# Designing a nanobody against a cupin domain protein

The target is (S)-ureidoglycine aminohydrolase cupin domain-containing protein.

Target sequence, possibly one domain of the protein: MKNDQSRLVRIDAGPMKNPVPGKPRRPLSGDAAFRTVTAFEGNGGKAEAGVWESTAGVFQSNTTGYIEFGYIVEGSARLVDPDGTVHELTVGEAFVMPEGYTGRWEVDQFVKKIYFITRM

Starting nanobody, numbered sequentially like the target rather than by an antibody scheme: QVQLQESGGGLVQPGGSLRLSCAASGFTFNNYWMYWVRQAPGEGREWVSVIYVLDGSTYYADSVKGRFTIARDNVKNTLYLLMDSLKSDDTAVYYCAASQGDGAGLLLIDHWGQGTQVTVSS

The predicted pose of the binder on its target:
């Protein structure tokens, strides 16, 4: 098996090729549909980078066991903390969900992000 | 302990068929996304098919759509991949994988099998 770790991995946030479909594990309302392309897996399966998108819906995050960096590339969403604080996220805005984050996503129409996650 | 064990791989001619099985132990499927993922020599991992066990929804990569069928048997805790009309491009190690993923768009695989080799060659 060739080792490709010596090469730069580019993340293409354009139209997705062969996205993995998904849906929220913890839906709160609506019928959000996810599509994900994984561009990079590393650190023995503990690190992942890629592109994710969601249609309209409300659903809860739970990042137990990992940390996520995200950067919005299309559309918009709100992330709402457990204490009710609302974070509006639009194109060009980045965020970190710390380990154990349980806020919710609110997607009115569509959102797409580039992400990087690492397991603890 | 959690285990995923694939079987059913082998050497087959183009146009042939194979049935892969993945026996799971140490957990039950009921809230999992169950995957078949393949990796050809020198290439990254490529998802092939996935089933969301809770509602039975199935999905296929464009490269295998119409040729492969994912199925499960909840009583036997076993995942299957029925592969028809095999091509040389399907040659790879096929892995069974399970994820409870967070709905915030993460595809972290919680459990991987050891893989089974499929070789399509004349």
């Amino acid at each position: 098996m060739k080792n490709d770790q010596s090469r730069l991995v580019r993340i293409d946030a354009g139209p997705m090729k062969n996205p993995v479909p998904g849906k929220p594990r913890r839906p709160l309302s609506g019928d959000a549909a996810f599509r994900t392309v994984t561009a990079f897996e590393g650190n023995g399966g503990k690190a992942e980078a890629g592109v994710w998108e969601s249609t309209a819906g409300v659903f809860q995050s739970n990042t137990t066991g990992y940390i996520e960096f995200g950067y919005i590339v299309e559309g918009s969403a709100r992330l709402v903390d457990p204490d009710g604080t609302v974070h509006e996220l639009t194109v060009g805005e980045a965020f970190v969900m710390p380990e154990g984050y349980t806020g919710r996503w609110e997607v009115d129409q569509f959102v797409k992000k580039i992400y990087f996650i690492t397991r603890m | 302990q959690v285990q995923l064990q694939e079987s059913g791989g082998g050497l087959v001619q183009p146009g042939g068929s194979l049935r892969l099985s993945c026996a799971a132990s140490g957990f039950t499927f009921n809230n999992y996304w169950m995957y078949w993922v393949r990796q050809a020599p020198g290439e990254g991992r490529e998802w092939v098919s996935v089933i969301y066990v809770l509602d039975g929804s199935t999905y296929y990569a464009d490269s295998v759509k119409g040729r492969f069928t994912i199925a499960r048997d909840n009583v036997k805790n076993t995942l299957y991949l029925l592969m028809d009309s095999l091509k040389s491009d399907d040659t790879a190690v096929y892995y069974c994988a399970a994820s409870q993923g967070d709905g915030a768009g993460l595809l972290l695989i919680d459990h991987w099998g050891q893989g089974t080799q499929v070789t399509v060659s004349s």

All structures and binding effects here come from computation, not from measurement.

## CDR2 and CDR3

Does the p.Tyr52His/p.Tyr59Lys/p.Leu106Asp mutant retain, exceed or fall short of the predicted binding of the starting design, our first reference? It falls far short. In the reference, the binder's Tyr52 and Tyr59 in CDR2 rest against target Lys23 and Pro21, while Leu106 in CDR3 has no stable partner. The mutant cannot be placed reliably on the target, so there are no new contacts to explain the loss. We keep the starting design.

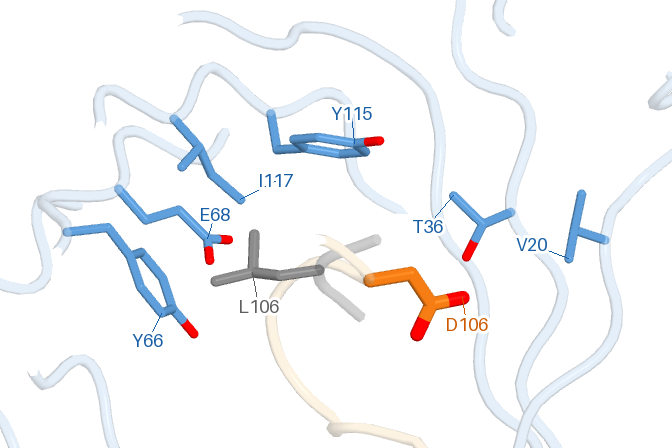
The p.Leu106Asp replacement, with the old side chain gray, the new one orange, and target residues including Val20, Thr36 and Glu68 blue. The close-ups each come from a single predicted structure, whose polar contacts are dashed; the description keeps to bonds found in a majority of the models.

What is your verdict on p.Tyr59Leu/p.Asp102Gln/p.Leu108Phe: a help, a hindrance or neither? A predicted hindrance. Binder Leu59 still meets target Pro21, and Phe108 lies against target Tyr66 and Ile117 as leucine did. In CDR3, Gln102 adds a backbone hydrogen bond with target Lys23, and framework Trp47 gains bonds to target Asn18 and Pro19. These gains do not explain the decline, and the reference stands.

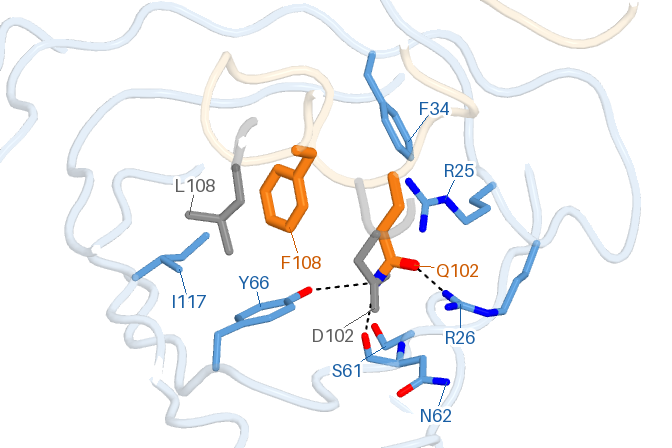
The p.Asp102Gln/p.Leu108Phe replacements, with target Arg25, Phe34, Tyr66 and Ile117.

Does p.Gly105Arg compromise recognition of the target? No, predicted recognition improves. This CDR3 glycine only grazes target Thr36 and Tyr115, whereas arginine packs against both and forms a salt bridge with target Glu68. Its positive charge also comes near target Lys113, but the new pairing and packing apparently outweigh that repulsion. Because the replacement comes alone, it earns the credit, and the mutant becomes the reference.

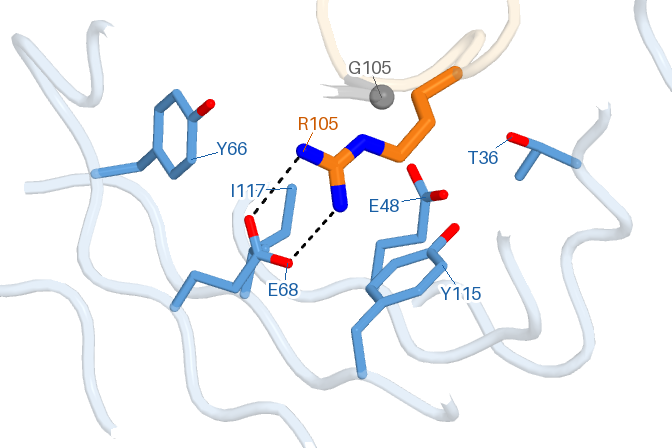
The p.Gly105Arg replacement, with the old binder laid onto the new pose beside target Thr36, Glu68 and Tyr115.

How would you describe the impact of p.Ala104Gly/p.Leu106Tyr on binding? Positive, the prediction suggests. Binder position 104 touches the target only lightly with either residue. Leu106 merely brushes target Val20 and Glu48, but Tyr106 settles against target Thr38 and Glu41 and bonds to Glu48 through its backbone. A broad ring with a polar tip plausibly suits this polar patch, although glycine's flexibility may also contribute. Binder Arg105 and Leu107 each give up some packing, yet both replacements enter the reference.

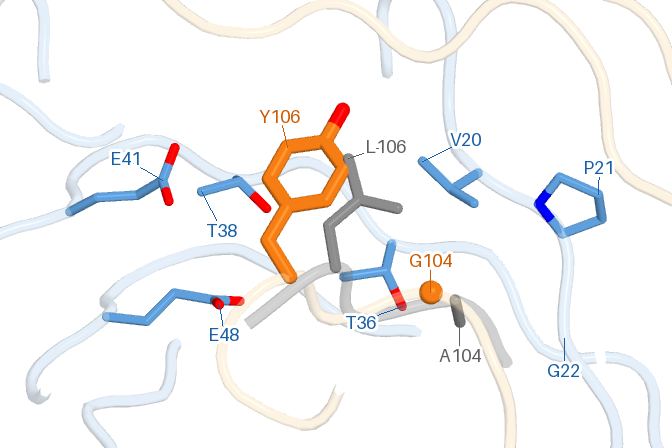
The p.Ala104Gly/p.Leu106Tyr replacements, with target Val20, Thr38, Glu41 and Glu48.

Is p.Ser57Asp/p.Gly104Asn predicted to improve on the reference? No, it is a step backward. Binder position 57 stays at the fringe of target Lys23. Asn104 fills out glycine's faint contacts, pressing on target Val20, Pro21 and Thr36 and hydrogen bonding to Val20 and Thr36. Meanwhile, binder Asp102 loses its hold on target Pro24 and Arg25. One possible reading is that a side chain at 104 gains local contacts by disturbing the rest of the loop.

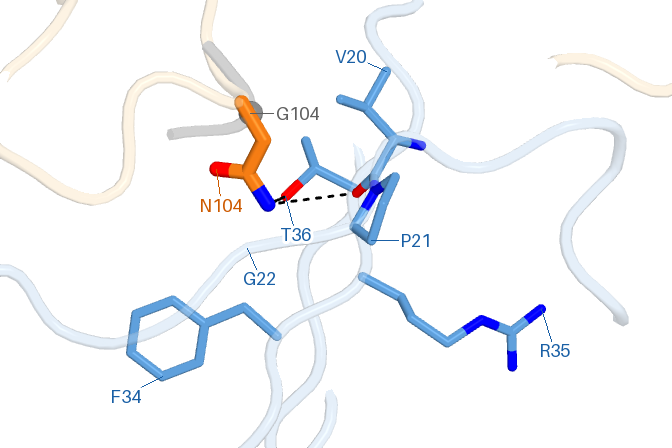
The p.Gly104Asn replacement, with target Val20, Pro21 and Thr36.

## CDR1 and the middle of CDR3

Does p.Phe29Ser retain, exceed or fall short of the reference's predicted binding? It roughly retains it. Neither phenylalanine nor serine at this CDR1 position makes lasting contact with the target, which probably explains why so large a chemical change matters so little. Binder Asn31 and Asp62 pick up contacts with target Arg25 and Asn18, respectively, without a clear benefit. The reference keeps Phe29.

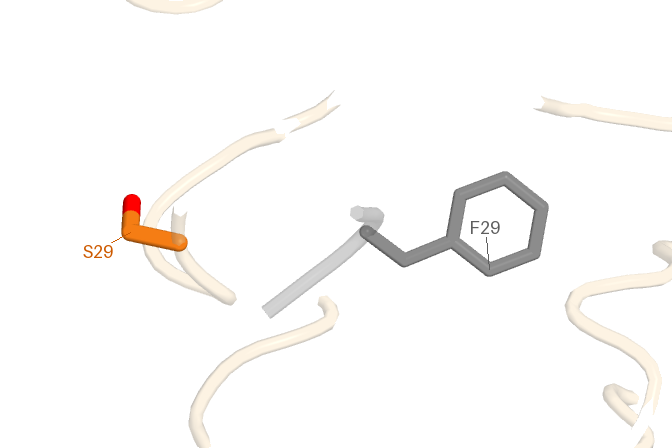
The p.Phe29Ser replacement, with the old binder laid onto the new pose and no target residue near enough to draw.

Would you call p.Gly103Phe/p.Gly104Tyr a help, a hindrance or neither? A large hindrance, as computed. The binder's glycines hardly touch the target, whereas Phe103 leans on target Val20 and Tyr104 on target Phe34, Thr36 and Trp52. Binder Asp102 again loses its bond to the backbone of target Arg25. Glycine permits turns that other residues resist, so these rings may cost more in loop shape than they return in packing. Both glycines stay.

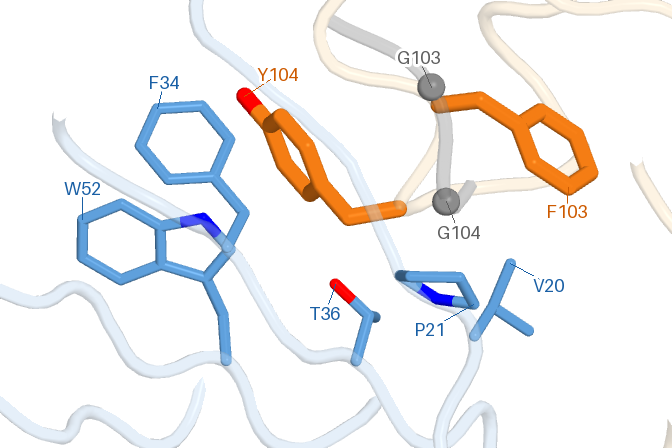
The p.Gly103Phe/p.Gly104Tyr replacements, with target Val20, Phe34, Thr36 and Trp52.

Does p.Tyr59Phe/p.Arg105Asn compromise recognition of the target? Yes, predicted recognition suffers badly. Binder Phe59 preserves the contact with target Pro21. Asn105 hydrogen bonds to target Tyr66 and Glu68, but this short, neutral side chain gives up arginine's salt bridge and its contact with target Tyr115. The binder shifts, and its Asp102 loses the backbone bond with target Lys23. The missing charge is a reasonable suspect, though this pair does not isolate it.

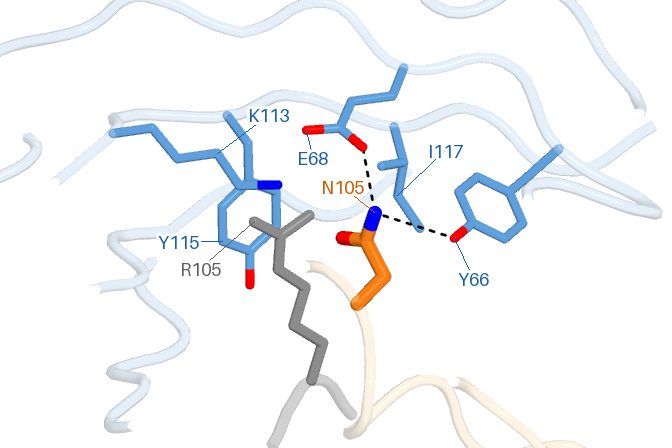
The p.Arg105Asn replacement, with the old binder laid onto the new pose beside target Tyr66, Glu68, Lys113 and Tyr115.

What impact would you expect from p.Asn31Tyr? A negligible one, according to the prediction. The CDR1 asparagine has no consistent partner, while tyrosine reaches target Arg25. Aromatic rings often lie comfortably against arginine, but here binder Asp102 also loses contact with target Pro24, so gains and losses may cancel. The reference is unchanged.

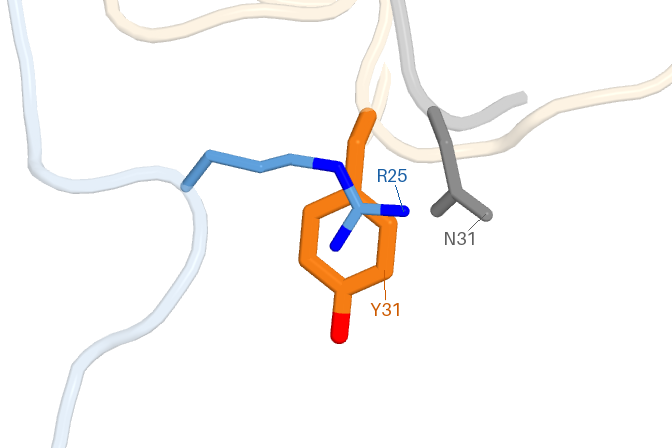
The p.Asn31Tyr replacement, with target Arg25.

Would you expect p.Arg105Ala to improve on the reference? No, it is a predicted step backward. Alanine contacts target Phe34 and Thr36 in place of arginine's partners, Glu68 and Tyr115. The binder repositions, bringing its Tyr106 to target Glu68 while its Val50, Tyr52 and Asp102 lose contacts with target Pro21 or Lys23. This single replacement supports the inference that a long, positive side chain at 105 anchors the whole arrangement.

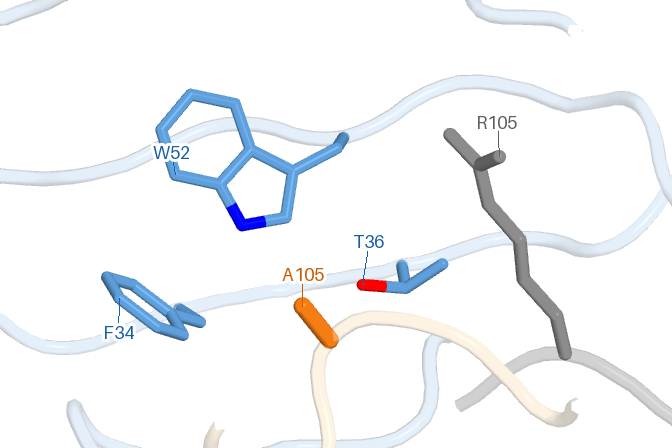
The p.Arg105Ala replacement, with the old binder laid onto the new pose beside target Phe34, Thr36 and Trp52.

## Around target Lys23 and Glu41

Does p.Asp55Ser/p.Tyr59Leu match, exceed or fall short of the reference in predicted binding? It falls short. In CDR2, Asp55 forms a salt bridge with target Lys23, and neutral serine leaves no dependable contact in its place. Binder Leu59 still touches target Pro21, though without the flat aromatic face that often suits proline. Binder Asp102 also lets go of target Pro24 and Arg25. Either replacement could be responsible, and neither is kept.

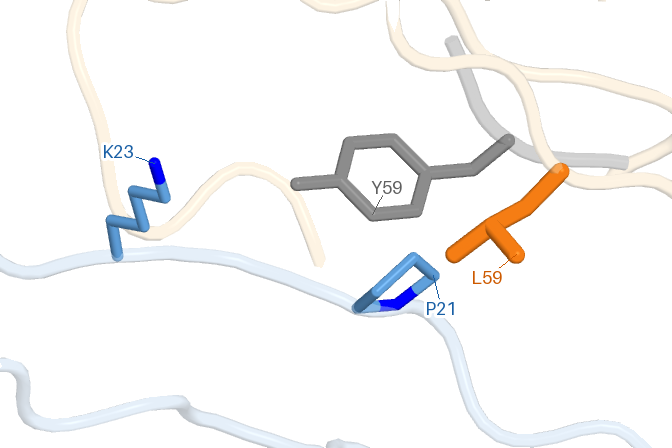
The p.Tyr59Leu replacement, with target Pro21 and Lys23.

Is p.Tyr106Arg a help, a hindrance or neither? A hindrance, by the computed result. Arginine keeps the backbone bond to target Glu48 and the packing against target Glu41, and even adds a salt bridge to the latter. What disappears is tyrosine's contact with target Thr38. This patch seems to value a ring's coverage over an extra charge pair, perhaps because charged groups must shed water to meet. Tyr106 stays.

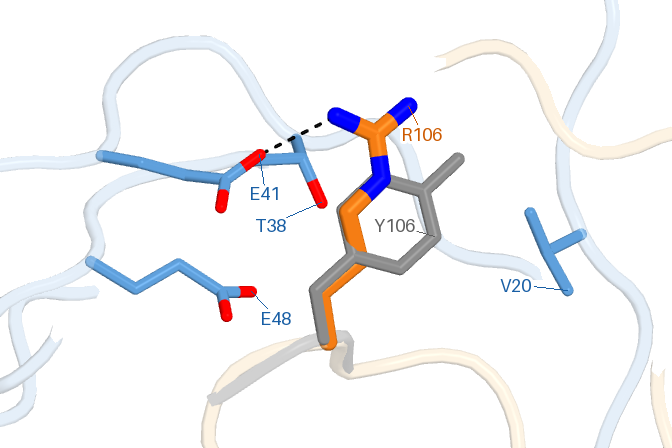
The p.Tyr106Arg replacement, with target Thr38, Glu41 and Glu48.

Does p.Tyr106Val/p.Leu107Phe compromise recognition of the target? Yes, modelled recognition is compromised. Binder Val106 touches target Val20, while Phe107 takes over tyrosine's place against target Thr38 and Glu41. In doing so, it abandons leucine's contacts with target Lys46, Ala47, Ile117 and Arg119, and binder Leu108 leaves target Tyr66. Moving the ring one position along appears to cover one patch at the expense of another.

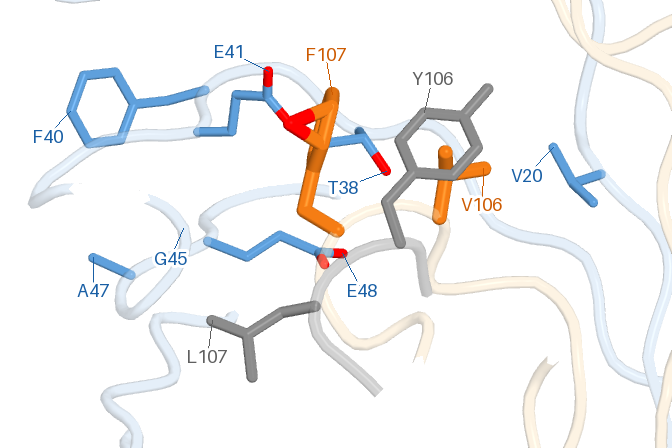
The p.Tyr106Val/p.Leu107Phe replacements, with target Val20, Thr38, Glu41 and Glu48.

## Around target Arg25 and along CDR3

How would you describe the impact of p.Asp55Trp/p.Gly101Glu/p.Gly103Val? Strongly negative, in the prediction. Binder Trp55 lies against target Lys23 but cannot replace the salt bridge, and binder Tyr52 loses that lysine too. Where the CDR3 glycines made only glancing contact, Glu101 pairs with target Arg26 and the Val103 backbone bonds to target Thr36. A looser grip on the lysine or a stiffer loop could outweigh these gains, but the effects cannot be separated.

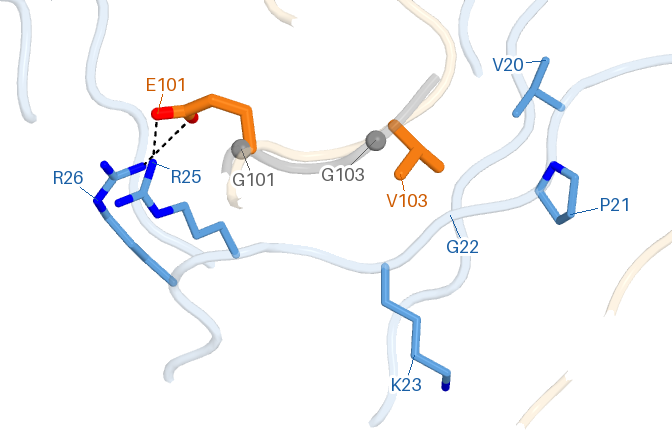
The p.Gly101Glu/p.Gly103Val replacements, with target Pro21, Lys23, Arg25 and Arg26.

Is p.Asn31Tyr/p.Leu54Pro/p.Gln100Glu predicted to improve on the reference? Yes, it is an improvement. Binder positions 31 and 54 have no persistent target contact before or after. Gln100 only skims target Arg25, whereas Glu100 bonds to it through the binder's backbone, and binder Tyr32 now rests against it. A negative charge near that arginine may help, even without a salt bridge, and proline may steady CDR2. Tyr31 alone made little difference, but no single replacement can be credited here. All three enter the reference.

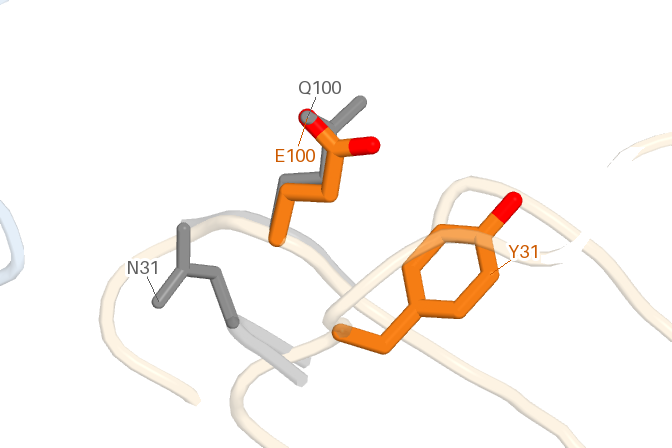
The p.Asn31Tyr/p.Gln100Glu replacements, with no target residue near enough to draw.

Does p.Tyr59Leu/p.Asp102Gln retain, exceed or fall short of this reference's predicted binding? It falls far short. Binder Leu59 still meets target Pro21, and Gln102 keeps the contacts with target Lys23 and Phe34. However, aspartate's hydrogen bond to the backbone of target Arg25 gives way to simple packing. The binder also loses its Asp55 salt bridge and its Tyr32 contact. A short carboxylate may fit that backbone better than a longer amide, although the replacement at 59 could share the blame.

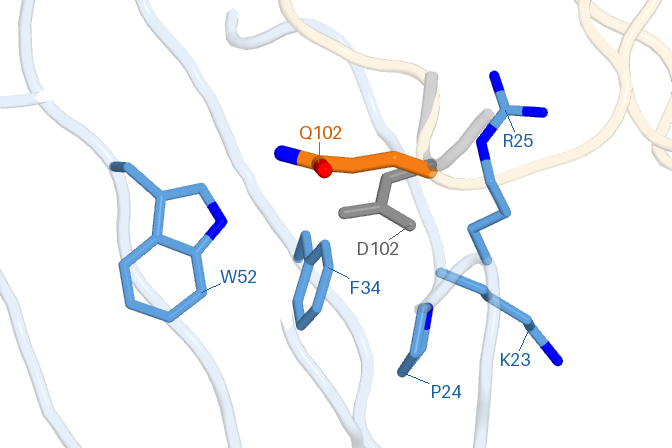
The p.Asp102Gln replacement, with target Lys23, Pro24, Arg25 and Phe34.

What is your verdict on p.Asp102Gln/p.Arg105Tyr/p.Leu107Arg: help, hindrance or neither? A large predicted hindrance. Binder Gln102 again lacks the bond to target Arg25, and Tyr105 sits against target Thr36 and Tyr115 with no salt bridge to Glu68. Arg107 keeps leucine's backbone bonds but loses target Lys46 and Ala47, and brings a positive residue beside target Arg119. Each change could plausibly hurt, and none is carried forward.

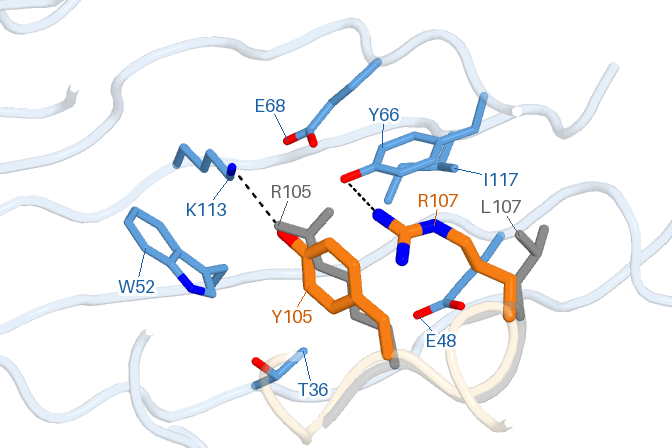
The p.Arg105Tyr/p.Leu107Arg replacements, with target Thr36, Glu48, Glu68 and Ile117.

Does p.Tyr59Leu/p.Gly103Phe compromise recognition of the target? Yes, severely, as modelled. Binder Leu59 remains on target Pro21, while Phe103 trades glycine's faint touch on that proline for packing against target Arg25. Binder Tyr32 loses that arginine, Trp33 loses the proline, and Asp55 loses its salt bridge to target Lys23. As with the earlier phenylalanine and valine, bulk at 103 may unsettle the fit, though it is never tested alone. The reference stands.

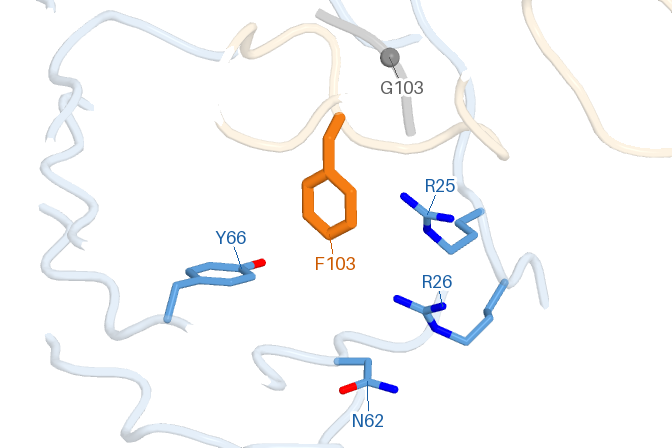
The p.Gly103Phe replacement, with target Arg25, Arg26, Asn62 and Tyr66.

## The whole interface

The best design carries p.Asn31Tyr/p.Leu54Pro/p.Gln100Glu/p.Ala104Gly/p.Gly105Arg/p.Leu106Tyr. Its predicted binding is far better than that of the starting nanobody, and its interface is modelled with confidence.

Its sequence is: QVQLQESGGGLVQPGGSLRLSCAASGFTFNYYWMYWVRQAPGEGREWVSVIYVPDGSTYYADSVKGRFTIARDNVKNTLYLLMDSLKSDDTAVYYCAASEGDGGRYLLIDHWGQGTQVTVSS

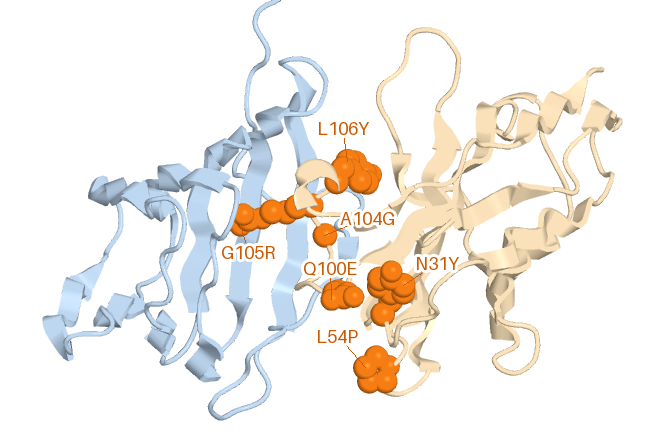
The final complex, with the target pale blue, the binder pale orange and the side chains that differ from the start as orange spheres.

The predictions favor a binder that holds the target's stretch from Asn18 to Arg25 while laying CDR3 across its strands. The clearest preferences in CDR3 are a long, positive Arg105 to reach target Glu68 and an aromatic Tyr106 over target Thr38 and Glu41. Beside them, the best design keeps aliphatic Leu107 and Leu108 against target Ile117 and its neighbors.

Along the stretch, binder Trp33, Trp47 and Tyr59 surround target Pro21 with aromatic rings, while binder Tyr52 and acidic Asp55 hold target Lys23. The binder's short, acidic Asp102 bonds to the target backbone, and its Tyr32 and Glu100 meet target Arg25. Support for these choices is less direct, since it comes from modelled contacts and combined replacements.

The predictions also favor glycine at binder positions 103 and 104, as every mutant that replaces either glycine fares worse, always alongside other changes. They argue against removing the charges at 55, 102 or 105, replacing Tyr59, or trading Tyr106 for a salt bridge. On this target, a new contact is often not worth the existing ones it displaces.